# Nanobody mutants against a 3'-phosphate/5'-hydroxy nucleic acid ligase

Target, from a marine sediment metagenome: MIKLRYEVNKISDYKWEIPKGQKEGMKVPCIIFANEDLLIKADQDNALEQVVNVATLPGVVKASFAICP

Starting nanobody (both chains numbered sequentially): EVQLVESGGGVVQPGGSLRLSCAASGSSVSTNIMAWYRQAPGKQRELVALILPGGITQSADSVKGRFTISRVNAKDTVYLQMNSLRPEDTALYYCYMKRDAGGKLTDYWGQGTLVTVSS

Predicted complex (target, then binder):
């Protein structure tokens, strides 16, 4: 079981989603392209938190944010 | 208390360049998302460019290749270099910070600096 700071839903083997509602003020979900190991590293490096914080920006209408490890 | 003060706006001919500055106080530009927004008359405020704490930047499609956001952390200052300016870039430009204090997010806005692009 992977323990991450955010709930992350698996879309496909290399595509993951942090749904809206994981942090107050999110306007859009976050989409992450990574395998499981890279996803864990991104969380450890606070990269997931940065992706989530971008989803809270005023006027954000394009939700997809790809992390390229 | 966080304060953001923009400068560098003015009147410029089409094809010209301007560099906007945003001096931050009360929090660091290096640890928060910084951005530039603009609002043209009769339009809603729109995101122009952003820079993440890690230095990654994003720009709106309408300014991609023409505008560059940057920062100098030692000065707590964020810049917007605007090249190849067009009349549709005429707007009030705002500096913005999404401050993250222990997971609590707060929005801060500058007063705006006016950019007019006219022939």
């Amino acid at each position: 079981m992977i323990k991450l700071r955010y709930e992350v839903n698996k879309i496909s083997d290399y595509k993951w989603e942090i749904p809206k509602g994981q942090k107050e003020g999110m306007k859009v979900p976050c989409i992450i392209f990574a395998n499981e190991d890279l996803l864990i590293k991104a969380d450890q490096d606070n990269a997931l938190e940065q992706v989530v914080n971008v989803a809270t920006l005023p006027g954000v209408v394009k939700a997809s944010f790809a992390i390229c490890p | 208390e966080v304060q953001l003060v923009e400068s560098g706006g003015g009147v410029v001919q089409p094809g010209g360049s301007l560099r906007l500055s945003c001096a931050a106080s009360g929090s660091s530009v290096s640890t928060n998302i910084m951005a530039w927004y603009r609002q043209a008359p009769g339009k809603q405020r729109e995101l122009v460019a952003l820079i993440l704490p890690g230095g990654i930047t994003q720009s709106a499609d309408s300014v991609k290749g023409r505008f560059t956001i940057s920062r100098v952390n030692a000065k707590d200052t964020v810049y917007l270099q605007m090249n190849s300016l067009r009349p549709e870039d005429t707007a009030l430009y705002y500096c913005y910070m999404k401050r993250d204090a222990g997971g609590k997010l707060t929005d801060y806005w500058g007063q705006g600096t006016l950019v007019t692009v006219s022939s």

All structures here are computed models, and every binding outcome is a prediction drawn from them, not a measurement.

## Tyrosine in place of Gln58

The nanobody's Gln58, in CDR2, only grazes target Phe65. What does an aromatic ring do here?

Result: Predicted affinity holds steady, so the starting design remains the incumbent. Tyrosine rests against Phe65, but the contact apparently adds little.

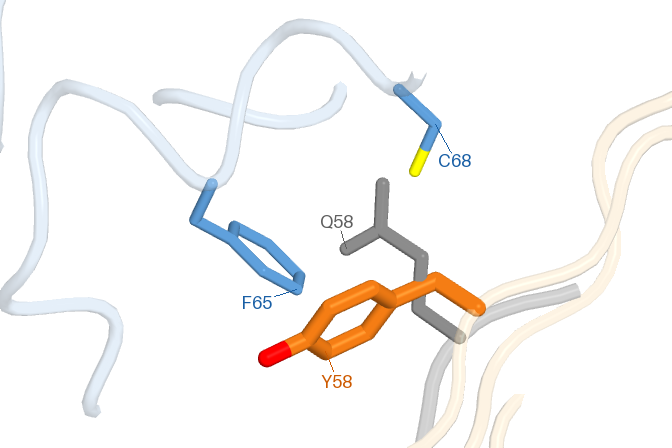
Tyrosine in place of Gln58 near target Phe65 and Cys68, with the old side chain gray, the new one orange and the target blue. Throughout, dashed lines are the polar contacts of just the one model drawn; the text counts only contacts that most of the models share.

## Glutamate in place of Asp100

Asp100, in CDR3, hydrogen-bonds to target Asn53 and sits near the like-charged Glu49. Does a longer acid matter?

Result: Expected affinity is about the same, and aspartate stays. Glutamate keeps the hydrogen bond and adds a salt bridge to target Lys23, though lingering repulsion from Glu49 may limit the benefit.

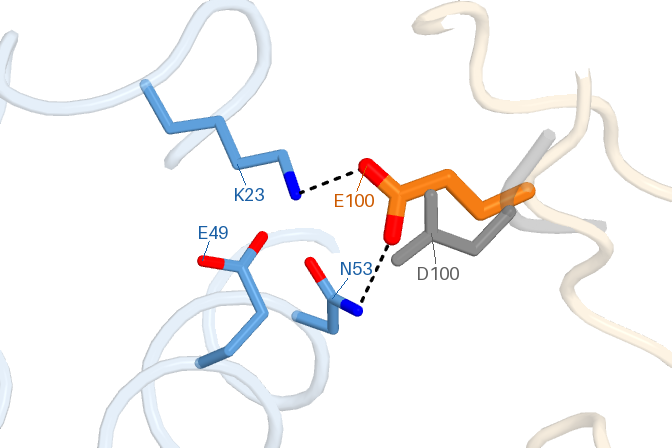
Glutamate in place of Asp100, with target Lys23, Glu49 and Asn53.

## Phenylalanine in place of Leu105

Leu105, in CDR3, lies against target Lys23, Asn53 and Thr56. How does a larger hydrophobic residue fare?

Result: Predicted affinity falls, and leucine stays. The mutant cannot be placed reliably on the target; perhaps the rigid ring fits poorly.

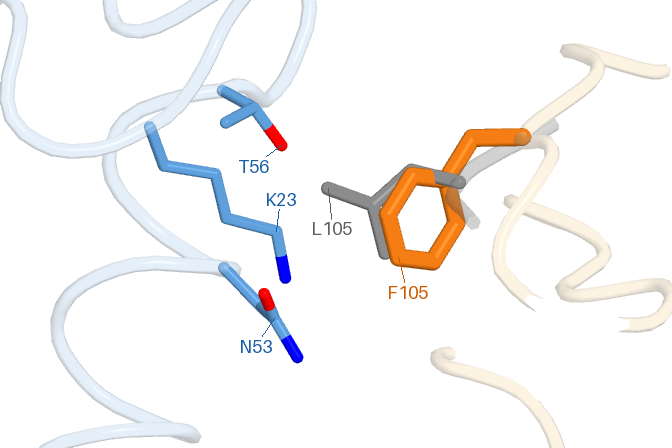
Phenylalanine in place of Leu105, with target Lys23, Asn53 and Thr56.

## Glutamine in place of Gly54, tryptophan in place of Tyr96, histidine in place of Lys98

Gly54, in CDR2, has no lasting contact. In CDR3, Tyr96 touches target Leu57 and Pro58, while Lys98 hydrogen-bonds to Thr56 and leans on Leu57. What happens when all three change?

Result: The mutant is predicted to bind more weakly and is dropped. Its binding position is uncertain, and no single swap can be blamed.

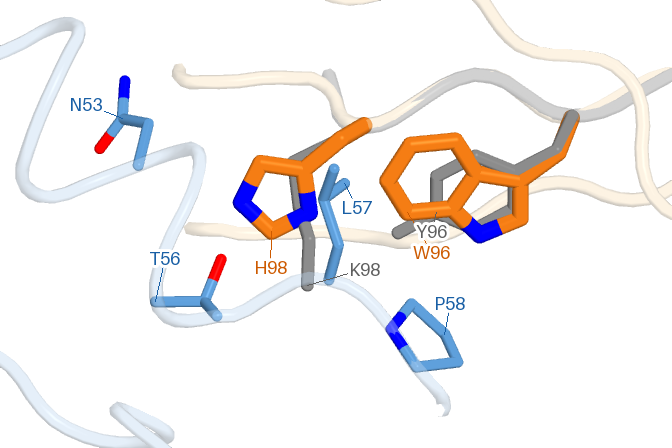
Histidine at 98 and tryptophan at 96, overlaid on the earlier pose with target Asn53, Thr56, Leu57 and Pro58.

## Tyrosine in place of Leu50

Leu50, in CDR2, just reaches target Leu57. What comes of enlarging it?

Result: Predicted affinity rises, making this mutant the incumbent. Tyrosine covers target Val54 and Leu57, and the nanobody's Leu52 now meets Val54 too. The ring probably buries hydrophobic surface that leucine left open.

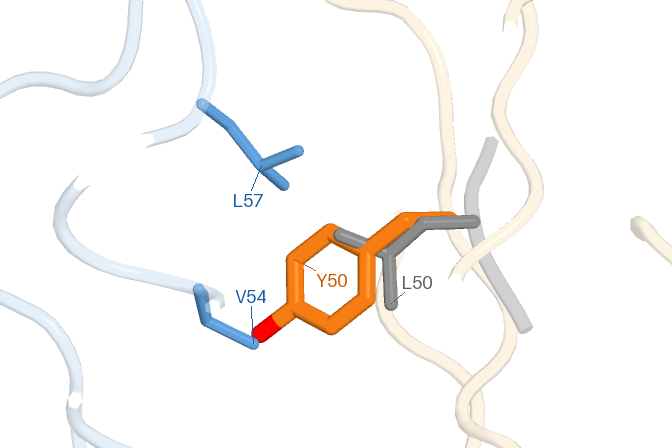
Tyrosine in place of Leu50, with target Val54 and Leu57.

## Isoleucine in place of Leu52

Leu52, in CDR2, now rests on target Val54. Does moving its branch point matter?

Result: The swap is expected to enhance affinity and is carried forward. Isoleucine only brushes target Gln50 and Val54, so the contacts do not explain the gain.

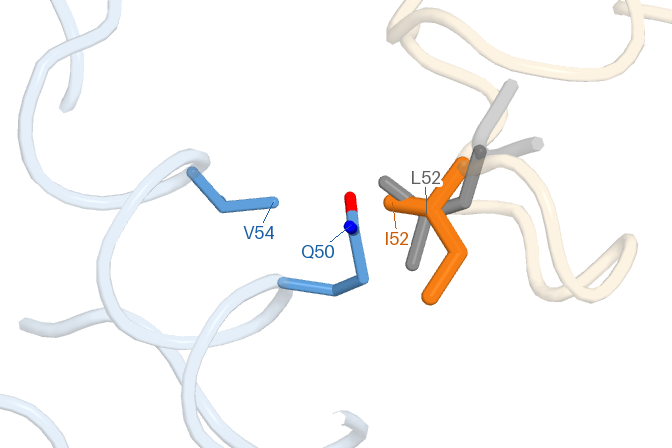
Isoleucine in place of Leu52, with target Gln50 and Val54.

## Histidine in place of Lys98

Lys98 hydrogen-bonds to the side chain and backbone of target Thr56 and touches Leu57. What does histidine do on its own?

Result: Weaker binding is predicted, so lysine stays. Histidine retains the side-chain bond but misses the backbone, and the nanobody's Leu105 leaves target Asn53. A short, stiff ring may suit this spot less than a flexible polar chain.

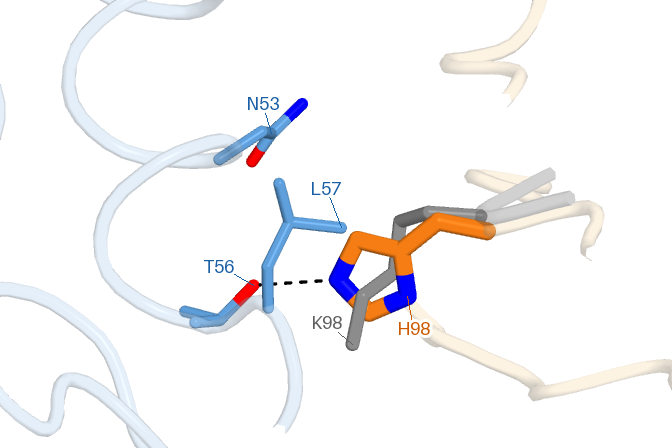
Histidine in place of Lys98, with target Asn53, Thr56 and Leu57.

## Leucine in place of Gly54

Gly54 makes no consistent contact with the target. What follows from giving it a hydrophobic side chain?

Result: This mutant is predicted to bind more tightly and becomes the incumbent. Leucine settles against target Ala47 and Gln50, and its backbone hydrogen-bonds to Gln50. The nanobody's Tyr50 and Ile56 also reach target Phe65, suggesting that the whole loop seats better.

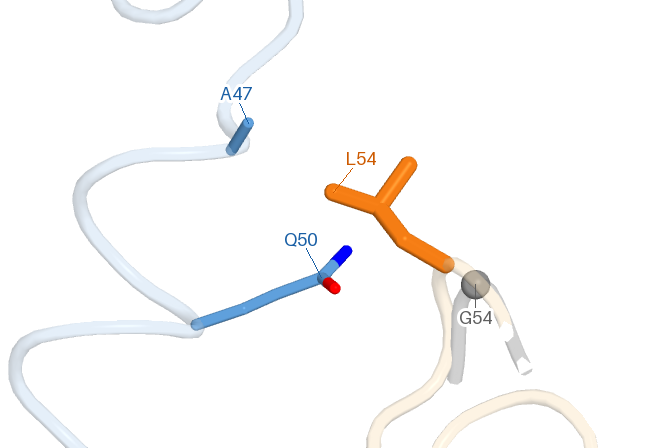
Leucine in place of Gly54, with target Ala47 and Gln50.

## Proline in place of Ile52, isoleucine in place of Leu54, leucine in place of Lys98

Ile52 skims target Gln50 and Val54, Leu54 engages Ala47 and Gln50, and Lys98 bonds to Thr56. How does this nonpolar trio compare?

Result: Predicted affinity falls, and the incumbent stands. Leu98 touches target Asn53 and Leu57 but cannot hydrogen-bond to Thr56. Ile54 loses Gln50, and Pro52 only grazes Val54. Any of these could contribute.

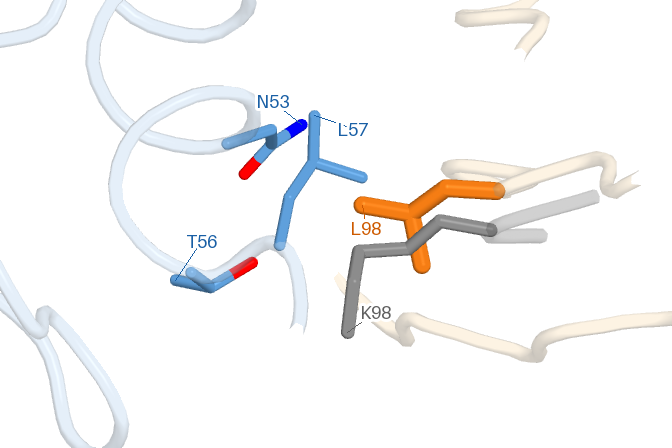
Leucine in place of Lys98, with target Asn53, Thr56 and Leu57.

## Methionine in place of Ile33, proline in place of Leu54, methionine in place of Tyr96

Ile33, in CDR1, contacts target Asn53, Val54 and Leu57. Leu54 meets Ala47 and Gln50, and Tyr96 covers Leu57 and Pro58. What is their joint effect?

Result: The swaps are expected to reduce affinity sharply and are discarded. Met33 preserves its contacts, but Met96 hardly reaches the target. Pro54, lacking an amide hydrogen, loses the backbone bond to target Gln50. Either loss may matter.

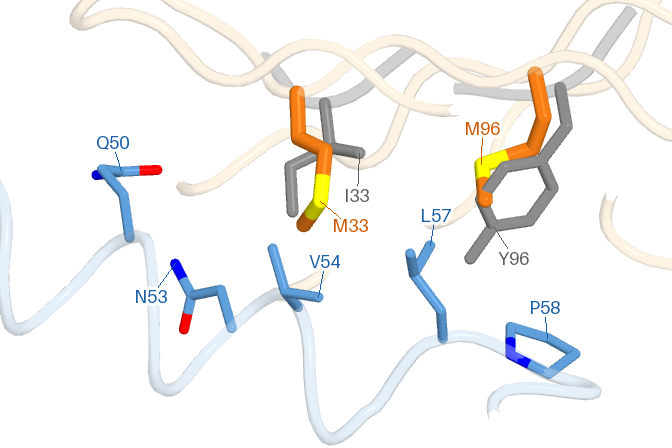
Methionines in place of Ile33 and Tyr96, with target Gln50, Asn53, Val54, Leu57 and Pro58.

## Leucine in place of Tyr50, aspartate in place of Leu54, phenylalanine in place of Asp100

Tyr50 spans target Val54, Leu57 and Phe65, Leu54 sits on Ala47 and Gln50, and Asp100 bonds to Asn53. How does the mutant fare?

Result: Predicted affinity falls steeply, so nothing is kept. Leu50 and Phe100 make only glancing contact, and Asp54 none that lasts. Undoing the earlier hydrophobic gains at 50 and 54 is a plausible cause.

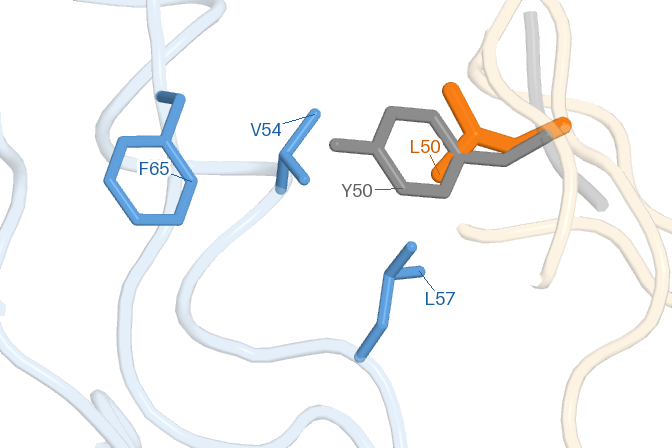
Leucine in place of Tyr50, with target Val54, Leu57 and Phe65.

## Serine in place of Asp100

Asp100 still bonds to target Asn53, close to the negative Glu49. What if the charge goes?

Result: Predicted affinity scarcely moves, and aspartate remains. Serine removes the repulsion but also the hydrogen bond, and the effects may cancel.

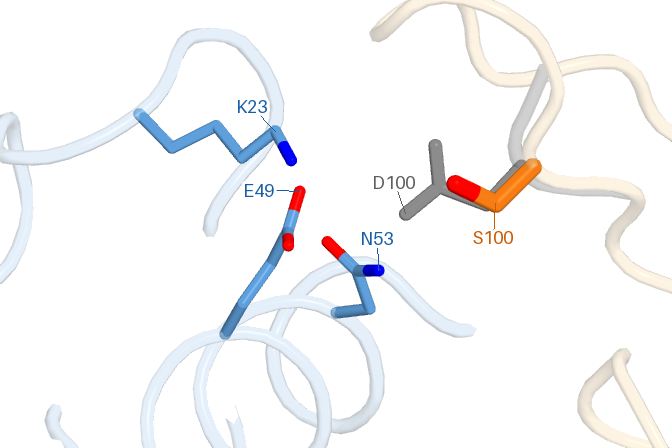
Serine in place of Asp100, with target Lys23, Glu49 and Asn53.

## Tyrosine in place of Ile52, glutamate in place of Asp100, proline in place of Leu105

Ile52 lightly touches target Gln50 and Val54, while Asp100 and Leu105 both contact Asn53. What do these swaps do together?

Result: Much weaker binding is predicted, and the mutant is set aside. No dependable pose emerges. Glutamate alone was neutral earlier, so crowding by Tyr52 or loop distortion by Pro105 seems likelier.

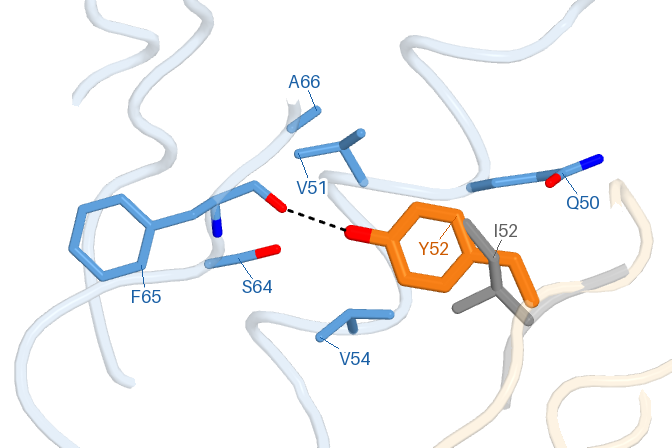
Tyrosine in place of Ile52, with target Gln50, Val51, Val54 and Phe65.

## Arginine in place of Pro53

Pro53, in CDR2, rests against target Gln50. How does a long, positive side chain behave here?

Result: Predicted affinity falls sharply, and proline stays. Arg53 hydrogen-bonds to the backbone of target Asp45 and, through its own backbone, to Gln50. However, the nanobody's Leu54 loses Gln50 and its Tyr50 loses Phe65, so the new bonds may come at the expense of packing.

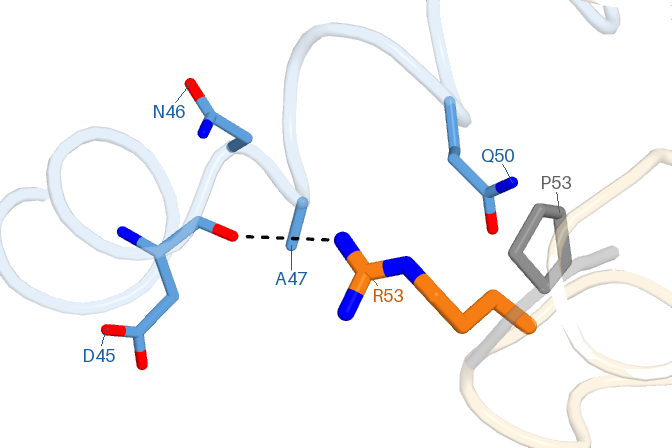
Arginine in place of Pro53, with target Asp45, Asn46, Ala47 and Gln50.

## Leucine in place of Pro53, glutamine in place of Lys98, asparagine in place of Asp100

Pro53 touches target Gln50, Lys98 bonds to Thr56, and Asp100 bonds to Asn53 beside Glu49. What do three uncharged replacements bring?

Result: Predicted affinity rises, and the mutant takes over as incumbent. Leu53 lies against target Asn46, Ala47 and Gln50, with a backbone bond to Gln50. Gln98 preserves the Thr56 bond, and Asn100 hydrogen-bonds to Glu49, which aspartate repelled. The nanobody's Tyr50 now bonds to the backbone of target Phe65. Added packing and relieved repulsion may both help, but no swap is isolated.

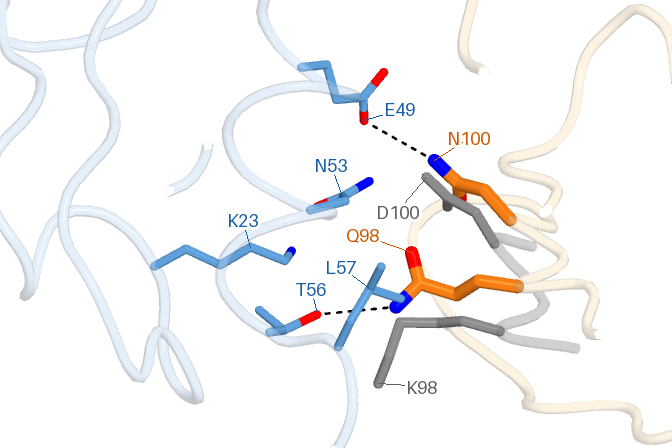
Glutamine in place of Lys98 and asparagine in place of Asp100, with target Glu49, Asn53, Thr56 and Leu57.

## Proline in place of Ile56

Ile56, in CDR2, lies along target Ala66, Cys68 and Pro69. What does proline make of this site?

Result: The swap is expected to reduce affinity greatly and is rejected. Proline touches target Ile67 instead, while the nanobody's Leu53 leaves Asn46 and Ala47. The constrained backbone probably reshapes the loop.

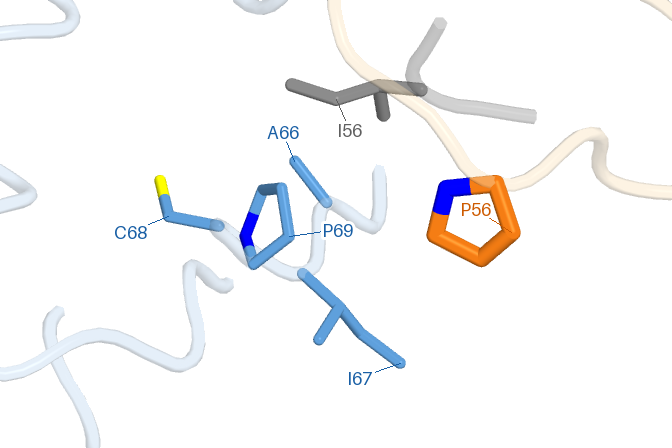
Proline in place of Ile56, with target Ala66, Ile67, Cys68 and Pro69.

## Serine in place of Leu54

Leu54 now nestles against target Ala42, Asp45 and Ala47. How does a small polar residue compare?

Result: Far weaker binding is predicted, so leucine stays. Serine only grazes target Gln50, and the nanobody's Thr31 and Tyr50 lose hydrogen bonds. Leucine's nonpolar bulk seems to anchor the loop.

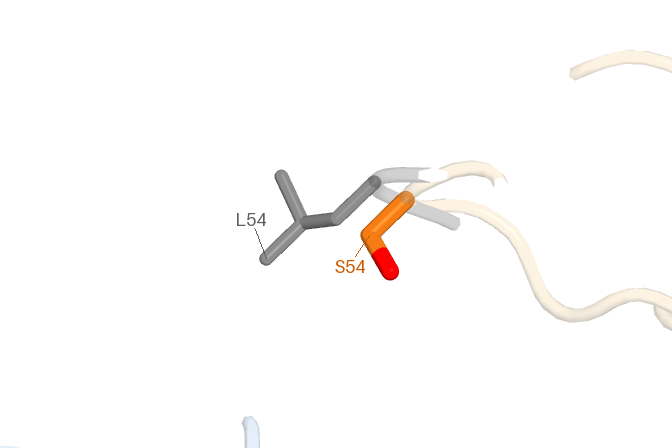
Serine in place of Leu54, with the old binder overlaid on the new pose and no target residue near enough to draw.

## Glutamine in place of Leu53

Leu53 contacts target Asn46, Ala47 and Gln50. What about a polar residue of similar size?

Result: Predicted affinity falls, and leucine is retained. Glutamine keeps the backbone bond to target Gln50 but gives up Asn46 and Ala47, suggesting that nonpolar packing matters beyond that bond.

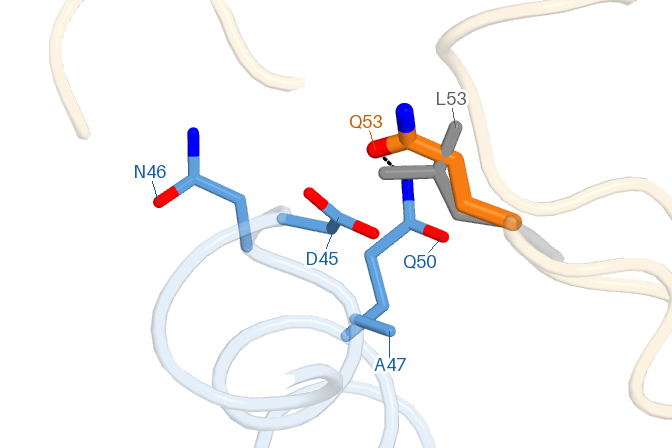
Glutamine in place of Leu53, with target Asp45, Asn46, Ala47 and Gln50.

## Phenylalanine in place of Tyr50, isoleucine in place of Leu53, valine in place of Leu105

Tyr50 touches target Val54 and bonds to the Phe65 backbone, Leu53 covers Asn46, Ala47 and Gln50, and Leu105 meets Asn53. How do close chemical relatives perform?

Result: The mutant is predicted to bind much more weakly and is dropped. Ile53 keeps leucine's contacts, but Phe50 lacks the bonding hydroxyl and Val105 falls short of the target. The nanobody's Ile56 also leaves target Ala66, Cys68 and Pro69. The blame may be shared.

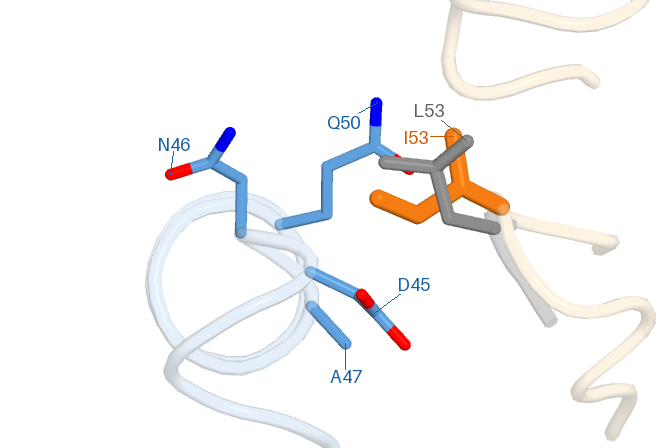
Isoleucine in place of Leu53, with target Asp45, Asn46, Ala47 and Gln50.

## What this target wants from a binder

The best design carries Tyr50, Ile52, Leu53, Leu54, Gln98 and Asn100, and is predicted to bind far more tightly than the start.

Final nanobody: EVQLVESGGGVVQPGGSLRLSCAASGSSVSTNIMAWYRQAPGKQRELVAYIILLGITQSADSVKGRFTISRVNAKDTVYLQMNSLRPEDTALYYCYMQRNAGGKLTDYWGQGTLVTVSS

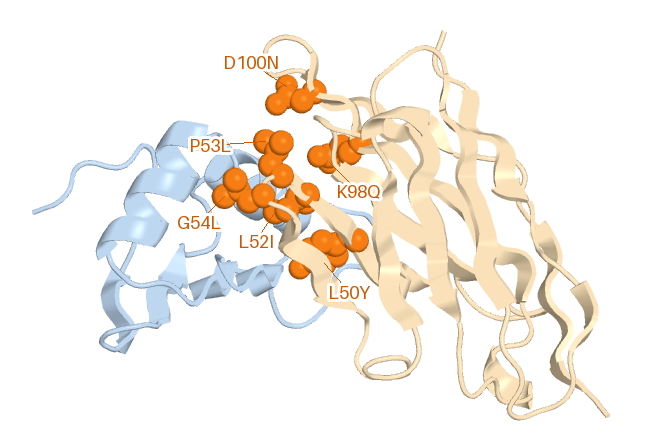
The final complex, with the target pale blue, the binder pale orange and the changed side chains as orange spheres.

The predictions favor a largely hydrophobic CDR2. Tyrosine at 50 offers a ring to target Val54 and a hydrogen bond to the Phe65 backbone. Isoleucine suits 52, leucines at 53 and 54 cover the target surface around Ala47, and Ile56 reaches target Ala66, Cys68 and Pro69.

Elsewhere, the favored design keeps Ile33 against target Gln50, Asn53 and Val54, Tyr37 on target Pro58, Tyr96 on target Leu57, and Leu105 on target Asn53. Position 98 appears to need a flexible polar chain that bonds to target Thr56. Position 100 is more tolerant, with neutral asparagine complementing target Glu49.

The predictions disfavor arginine or glutamine at 53, serine at 54, proline at 56, histidine at 98 and phenylalanine at 105. A new hydrogen bond or salt bridge does not by itself raise predicted affinity, particularly when CDR2 loses its packing.